The target is a DUF695 domain-containing protein from Cryptosporangium.

Target sequence: MADVAEHVVVARYRLAPGPSGTATNLANVYQLEEQLASAIETAGAGEFEQPQFGRDESGENELVLSAYGPDANRLFAAMEPALRSFPARPASVLLHYGAYDDPNAAEQLVRL

Starting antibody Fv, with heavy (HC) and light (LC) chains each numbered sequentially: VH: EVTLKESGPALVKPTQTLTLTCTFSGFSKSNFQFKAGWIRQPPGKALEWLANITGKDQKKYNPSLKNRLTISKDTSKNQVVLTMTNMDPVDTATYYCARVKKYFFDVWGQGTMVTVSS VL: DIQMTQSPSSLSASVGDRVTITCLASEDVLDLLAWYQQKPGKAPKLLIYAADILQSGVPSRFSGSGSGTDYTLTISSLQPEDFATYYCQQGLFFPWTFGGGTKVEIK

Computed backbone of the complex, before any changes:
């Protein structure tokens, strides 16, 4: 499988500043990570990468969740229930149908 | 029990390239998501983060050392390699490799002292 | 870059004292804050991660607290083996950064 690019599913959530939401609680992020990893493993759809934090274009904190597998549609289908239940908003999911660094891969954006 | 050990030269001349190797042992068979980082500490000074590498080979570097650092993995040897170009006496430090667990370093190597002098 | 400012830079205390070390981040680090202990000539050892979670095998006299930009490491009853330099580290944004350290000396 070394020459076949894995697809990528990337979920992004805006994190609320300060103490305003349970979505910014690290325990809730770890719970989401566990749910996603379990769902992906059960479906045999791929692998989940550790959650990462960053800033969006407006300078707000965001949570970034990535998973890799042979089929972004199967990955997203396995992830979708947990992704929709996590309350941080706005949130979106990018399905990337190729290697994470391939700028020519097809993409689909889903708003949550 | 995971252990990490750094190896590489103890003395380097100015302008030379430093190559450090971190060897992981004592881990279970499913280490493909193993994340590692390099941190240095000049004598008597604070810790400075250098670079991280993930299981999917994504790399992050301290921008203050931009273009001098390269981090890579050799999964067949359970090794992470740090290369640092154009060494200078101010780079004299103890260099540590460490396992990244989430956003922190939960297991550290013993460190290796690198002296840069003529 | 997120600057981590520790205070005090050093302190002296007696066995049995309650010791408090503070770490101030230049911006909110969302509790992605660790504390490390480093004894002379040794590698750092993780004590506390995610602001307040005690690493396995670390004595319960160590505790972490705080949120946002202000974080605290507390040693409830200082022991002779606790003399060391303590560092905080934020893991929210690259470059990950450490505080300048706090040297704890036993009187």
């Amino acid at each position: 499988m070394a020459d076949v690019a894995e697809h990528v599913v990337v979920a992004r959530y805006r994190l609320a500043p300060g103490p305003s939401g349970t979505a910014t609680n690290l325990a809730n992020v770890y719970q989401l990570e566990e749910q996603l990893a379990s769902a992906i493993e059960t479906a045999g759809a791929g692998e989940f990468e550790q959650p990462q934090f960053g800033r969006d274009e407006s300078g707000e904190n965001e949570l970034v969740l990535s998973a890799y597998g042979p089929d972004a549609n199967r990955l997203f289908a396995a992830m979708e229930p947990a992704l929709r239940s996590f309350p941080a908003r706005p949130a979106s999911v990018l399905l990337h149908y190729g290697a994470y660094d391939d700028p020519n891969a097809a993409e689909q954006l889903v708003r949550l | 029990e995971v252990t990490l050990k750094e190896s590489g030269p103890a003395l380097v001349k100015p302008t030379q390239t430093l190559t450090l190797t971190c060897t992981f042992s004592g881990f279970s068979k499913s280490n493909f998501q193993f994340k590692a980082g390099w941190i240095r500490q000049p004598p008597g000074k604070a810790l400075e983060w250098l670079a991280n590498i993930t299981g999917k080979d994504q790399k992050k570097y301290n921008p203050s050392l931009k273009n001098r650092l390269t981090i890579s993995k050799d999964t067949s040897k359970n090794q992470v390699v740090l290369t640092m170009t154009n060494m200078d006496p101010v780079d004299t430090a103890t260099y540590y490799c460490a396992r990244v667990k989430k956003y922190f370093f939960d297991v550290w190597g013993q460190g290796t002292m690198v002296t840069v002098s003529s | 870059d997120i600057q981590m400012t520790q205070s005090p830079s050093s302190l002296s205390a007696s066995v049995g004292d309650r010791v408090t070390i503070t770490c101030l981040a230049s911006e909110d680090v969302l509790d992605l804050l660790a504390w490390y202990q480093q004894k002379p000539g040794k590698a750092p050892k993780l004590l506390i991660y995610a602001a307040d979670i005690l690493q396995s095998g670390v004595p319960s006299r160590f505790s972490g607290s705080g949120s946002g930009t202000d974080y605290t490491l507390t040693i409830s009853s200082l022991q002779p083996e606790d003399f060391a330099t303590y560092y905080c580290q934020q893991g929210l944004f690259f470059p990950w950064t450490f505080g300048g350290g706090t040297k704890v000396e036993i009187k």

All structures and binding effects described here are inferred by computation, not observed in experiments.

## Variant 1

With HC K102Y and LC A50V, the modelled interface deteriorates sharply from the starting design. HC Lys102 forms a salt bridge with target Glu33, which tyrosine cannot replace, while LC Ala50 just brushes target Tyr30. The variant cannot be placed reliably on the target, so lost charge and added bulk both remain possible causes.

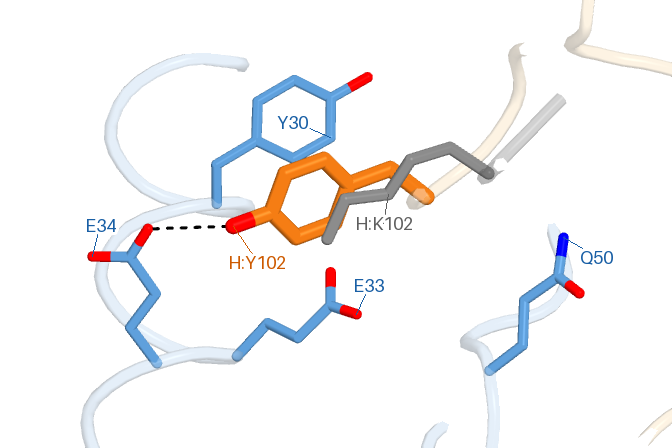
HC K102Y near target Tyr30, Glu33 and Gln50, with the old side chain gray, the new one orange and target residues blue. Dashes in these pictures mark polar contacts in a single prediction; the text goes by what most predictions agree on, which may be fewer bonds.

## Variant 2

LC L92W comes out far behind the start in the prediction. Leucine makes a nonpolar contact with target Phe53. Tryptophan is also hydrophobic, but yields no dependable binding geometry, which suggests that its double ring is too large here.

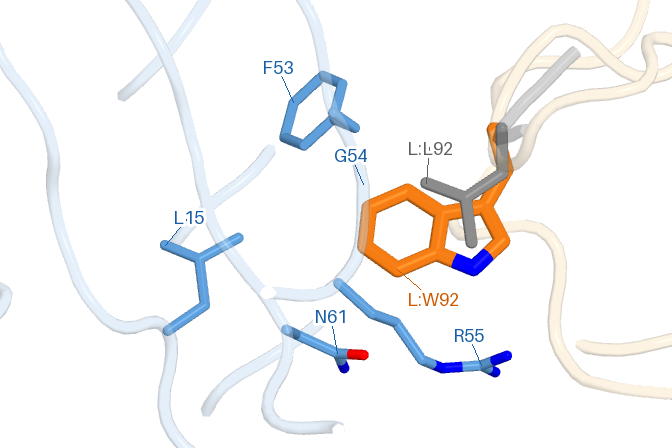
LC L92W beside target Phe53, Arg55 and Asn61.

## Variant 3

Combining LC E27R and LC F93Y makes the modelled interface deteriorate greatly. LC Glu27 pairs with target Arg55, and LC Phe93 lies against target Phe53, Gly54 and Arg55. The new contacts are uncertain. Repulsion between two arginines is plausible, although the added hydroxyl may also contribute.

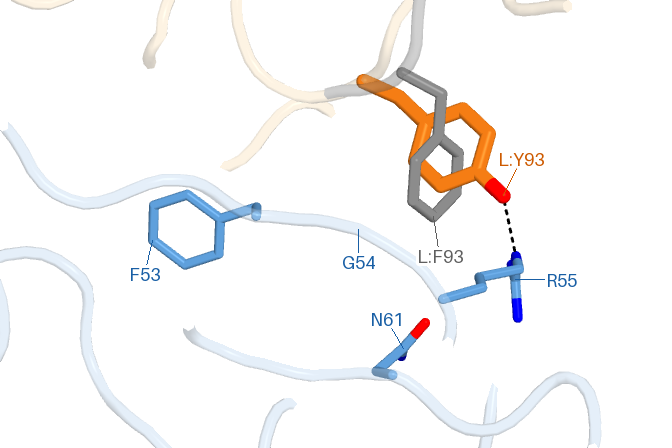
LC F93Y beside target Phe53, Gly54 and Arg55.

## Variant 4

HC F32Y with LC L30Y finishes about level with the start in the prediction, and neither is kept. Neither ring at HC 32 engages the target steadily. At LC 30, leucine grazes target Leu26 and Phe53, and tyrosine grazes target Thr24, Leu26 and Asn61. Exchanging such marginal contacts apparently matters little.

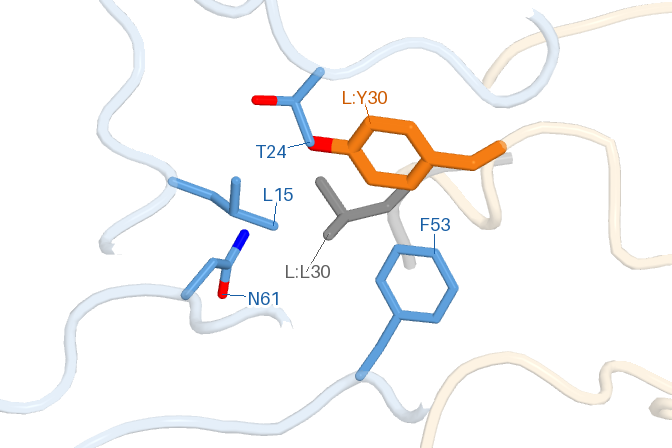
LC L30Y near target Thr24, Phe53 and Asn61.

## Variant 5

The pair HC F32N and LC L32W falls far behind in the prediction. LC Leu32 nestles against target Leu26 and Phe53, whereas HC Phe32 has no steady partner. Crowding by tryptophan is a reasonable suspicion, but there is no trustworthy model of the complex, and the two effects cannot be separated.

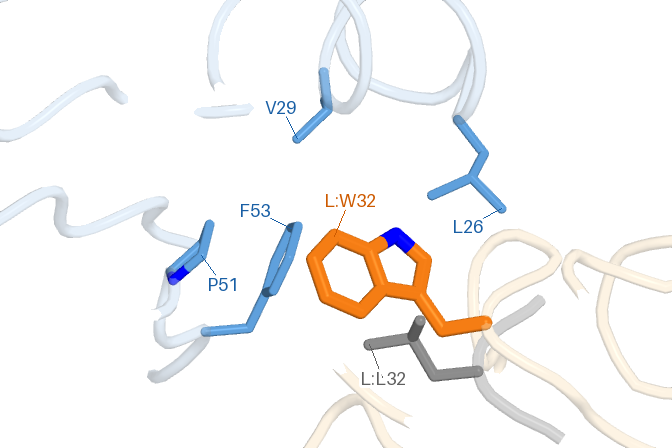
LC L32W among target Leu26, Val29, Pro51 and Phe53.

## Variant 6

HC Y103F leaves the modelled interface about as good as before and is not adopted. Phenylalanine preserves the packing against target Pro51 and Phe53 but gives up tyrosine's hydrogen bond to the Pro51 backbone. That bond may be worth little, or a new contact between HC Gln58 and target Tyr100 may offset its loss.

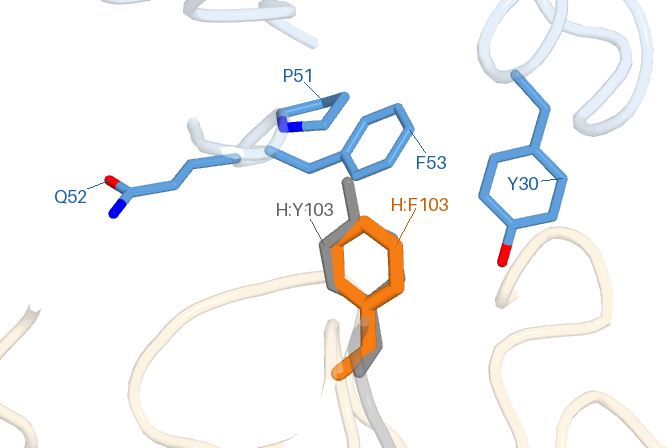
HC Y103F beside target Tyr30, Pro51 and Phe53.

## Variant 7

Under LC L92D, the modelled interface deteriorates severely. Leucine's contact with target Phe53 gives way to an unresolved arrangement. Aspartate is costly to strip of water and offers little nonpolar surface, so it probably suits this aromatic neighbour poorly.

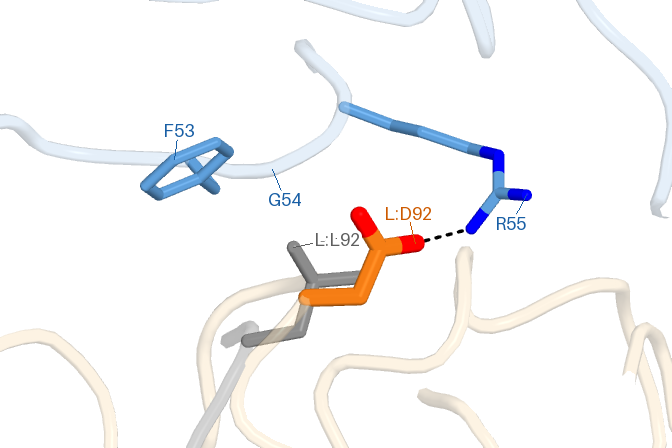
LC L92D near target Phe53, Gly54 and Arg55.

## Variant 8

HC F104L together with LC D28L comes out far behind in the prediction. HC Phe104 has no steady target contact, LC Asp28 only skims target Gly18, and the variant's placement is unclear. These contacts do not explain the loss.

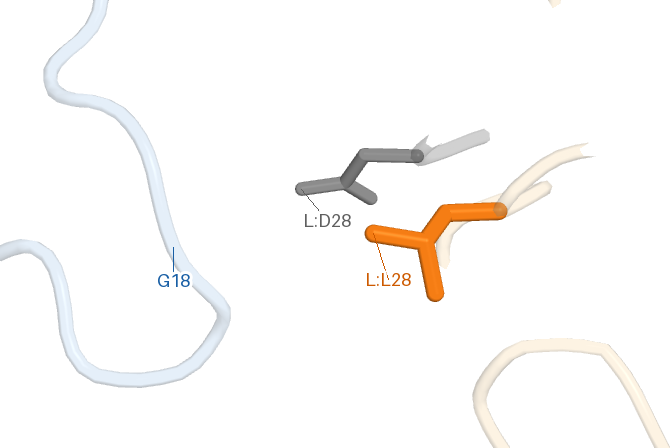
LC D28L near target Gly18.

## Variant 9

On its own, HC K102L comes out behind the start in the prediction. Leucine retains hydrocarbon bulk but cannot form lysine's salt bridge with target Glu33, and no reliable complex emerges. The single substitution suggests that the positive charge matters.

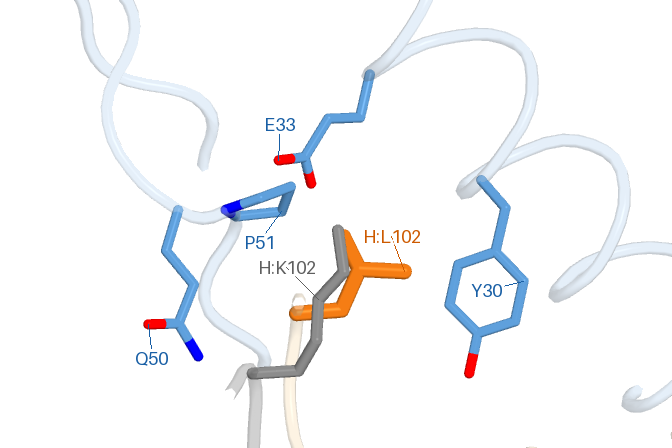
HC K102L beside target Tyr30, Glu33 and Gln50.

## Variant 10

When HC T54H accompanies LC E27W, the modelled interface deteriorates steeply. HC Thr54 makes only glancing contact with target Glu49, while LC Glu27 supplies the salt bridge to target Arg55. The new geometry is undetermined. Losing that bridge would fit variant 3 too, though neither variant isolates it.

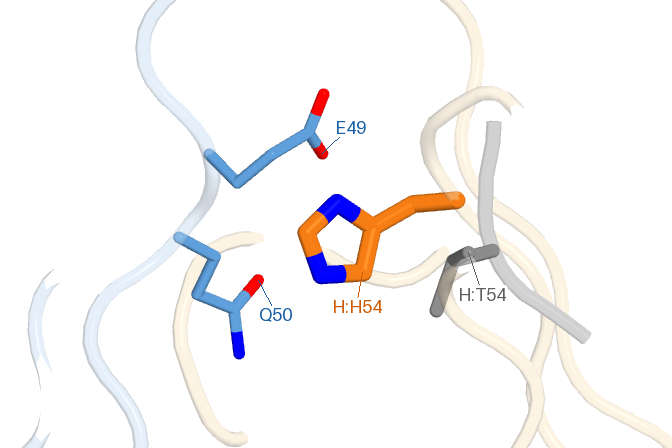
HC T54H near target Glu49 and Gln50.

## Variant 11

HC Q33I plus LC L92F roughly ties in the prediction, so the start remains the best design so far. HC 33 loses a faint contact with target Glu47. LC Phe92 keeps leucine's contact with target Phe53 and also reaches target Asn61. A single ring thus seems acceptable where tryptophan and aspartate are not.

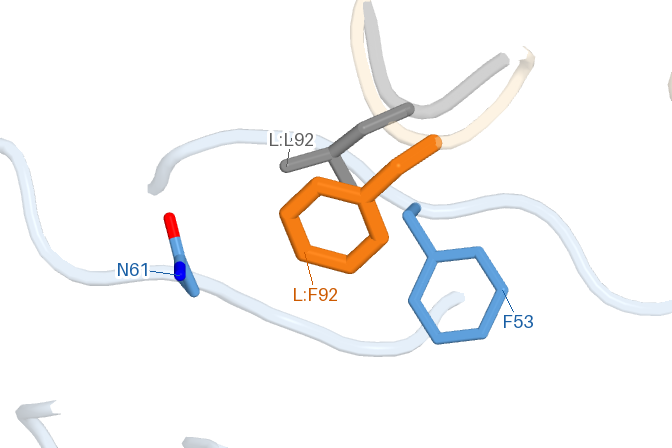
LC L92F beside target Phe53 and Asn61.

## Variant 12

With HC F32V and HC Y103Q, the modelled interface improves, and both substitutions are carried forward. Like tyrosine, HC Gln103 touches target Phe53 and hydrogen-bonds to the backbone of target Pro51. It trades packing against that proline for a hydrogen bond to target Tyr30. HC Val32 lightly meets target Glu47, where phenylalanine had no steady contact.

Elsewhere, HC Gln58 gains a hydrogen bond to target Gln52, HC Lys56 loses its salt bridge to target Glu47, and LC Phe93 leaves target Phe53. The flexible amide may suit this partly polar surface, but either substitution could account for the gain.

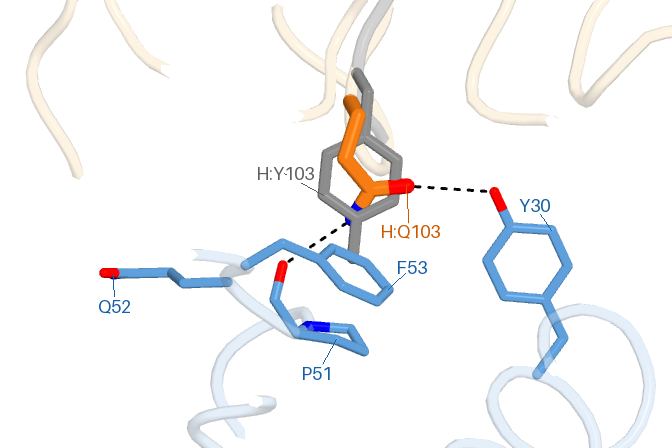
HC Y103Q among target Tyr30, Pro51, Gln52 and Phe53.

## Variant 13

Adding HC K102N and LC F93W puts the variant behind the best design so far in the prediction. HC Asn102 keeps lysine's contact with target Tyr30 and its backbone hydrogen bond to target Gln50, but lacks the salt bridge to target Glu33. LC Trp93 covers target Gly54 and Arg55, as phenylalanine does. The missing charge is the likelier cause, given variant 9, although tryptophan may share responsibility.

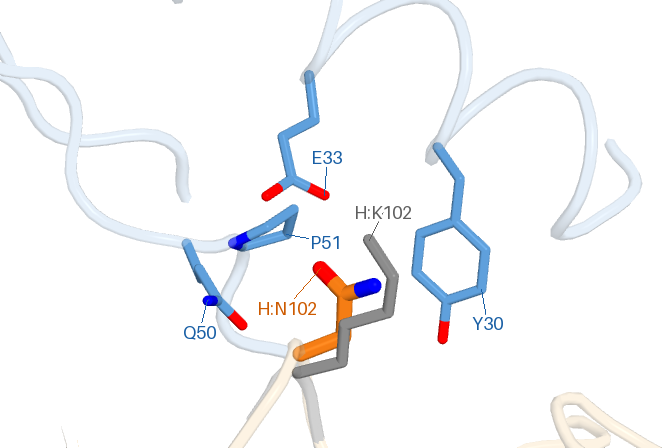
HC K102N beside target Tyr30, Glu33 and Gln50.

## Variant 14

HC K29V comes out ahead in the prediction and joins the best design so far. Neither lysine nor valine contacts the target steadily. However, nearby HC Val32 now rests against target Phe48, Glu49 and Tyr68, while HC Gln103 loses its hydrogen bond to target Tyr30. The benefit appears indirect, perhaps through a reshaped first HC loop.

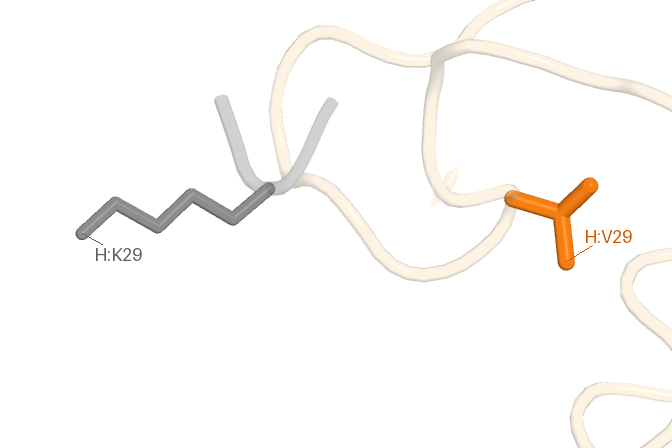
HC K29V, with the old binder laid onto the new pose and no target residue close enough to draw.

## Variant 15

LC E27D makes no appreciable difference in the prediction, and glutamate stays. The shorter acid still forms the salt bridge with target Arg55, although HC Val32 loses contact with target Phe48, and LC Phe93 with target Gly54. Charge seems more important here than length.

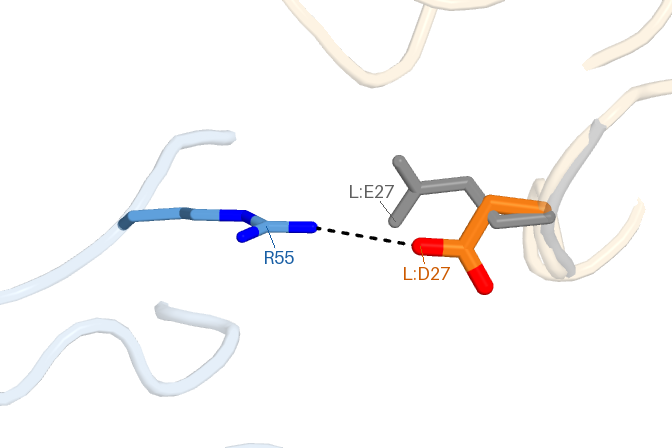
LC E27D beside target Arg55.

## Variant 16

After HC K35I and LC F93L, the modelled interface improves on the best design so far, and both are kept. HC Lys35 only brushes target Gln50 and Gln52, whereas isoleucine settles against Gln50. LC Leu93 retains the contacts with target Gly54 and Arg55, so a ring appears unnecessary. Closer packing at HC 35 may explain the gain, but neither substitution is tested alone.

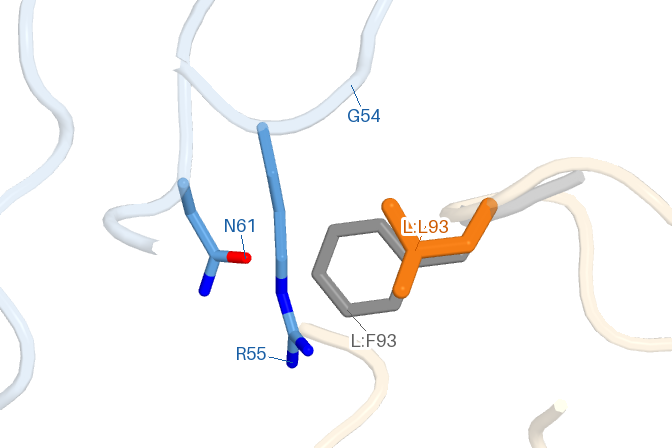
LC F93L near target Gly54, Arg55 and Asn61.

## What the target favors

Variant 16 is the best design overall and comes out far ahead of the start in the prediction, with a confidently modelled interface. It carries HC K29V, F32V, K35I and Y103Q, plus LC F93L.

Final sequence: VH: EVTLKESGPALVKPTQTLTLTCTFSGFSVSNVQFIAGWIRQPPGKALEWLANITGKDQKKYNPSLKNRLTISKDTSKNQVVLTMTNMDPVDTATYYCARVKKQFFDVWGQGTMVTVSS VL: DIQMTQSPSSLSASVGDRVTITCLASEDVLDLLAWYQQKPGKAPKLLIYAADILQSGVPSRFSGSGSGTDYTLTISSLQPEDFATYYCQQGLLFPWTFGGGTKVEIK

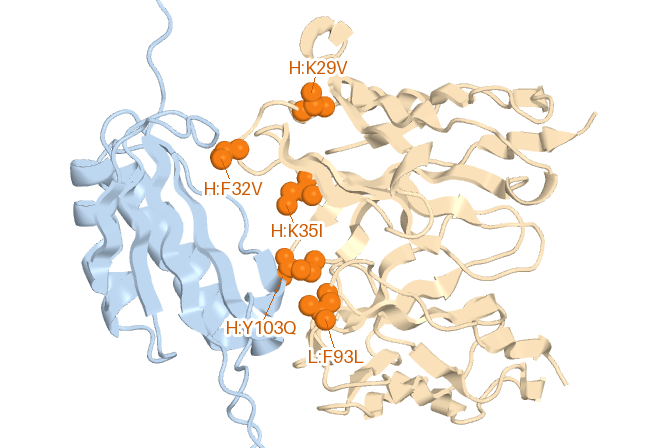
The final complex, with the target pale blue, the binder pale orange and side chains that differ from the start as orange spheres.

The predictions favor moderately sized nonpolar side chains around target Phe53: leucine at LC 32, leucine or phenylalanine at LC 92, and leucine at LC 93 over neighbouring Gly54 and Arg55. HC 103 also meets target Phe53 and accepts glutamine or a single aromatic ring. Its hydrogen bonds seem optional, since they do not persist in the final model.

They also favor complementary charges, with lysine at HC 102 for target Glu33 and an acid at LC 27 for target Arg55. HC Lys56 pairs with target Glu6 and HC Gln58 hydrogen-bonds to target Tyr68, though neither position is varied.

Along target Glu47 to Gln50, the preferred design uses branched nonpolar residues at HC 32 and 35, apparently helped by HC Val29. The backbones of HC Gln33, Val100 and Lys102 hydrogen-bond to target Gln50.

The predictions argue against tryptophan or aspartate at LC 92 and against removing the charge at HC 102. On the less direct evidence of paired substitutions, they also disfavor tryptophan at LC 32 and loss of the acid at LC 27.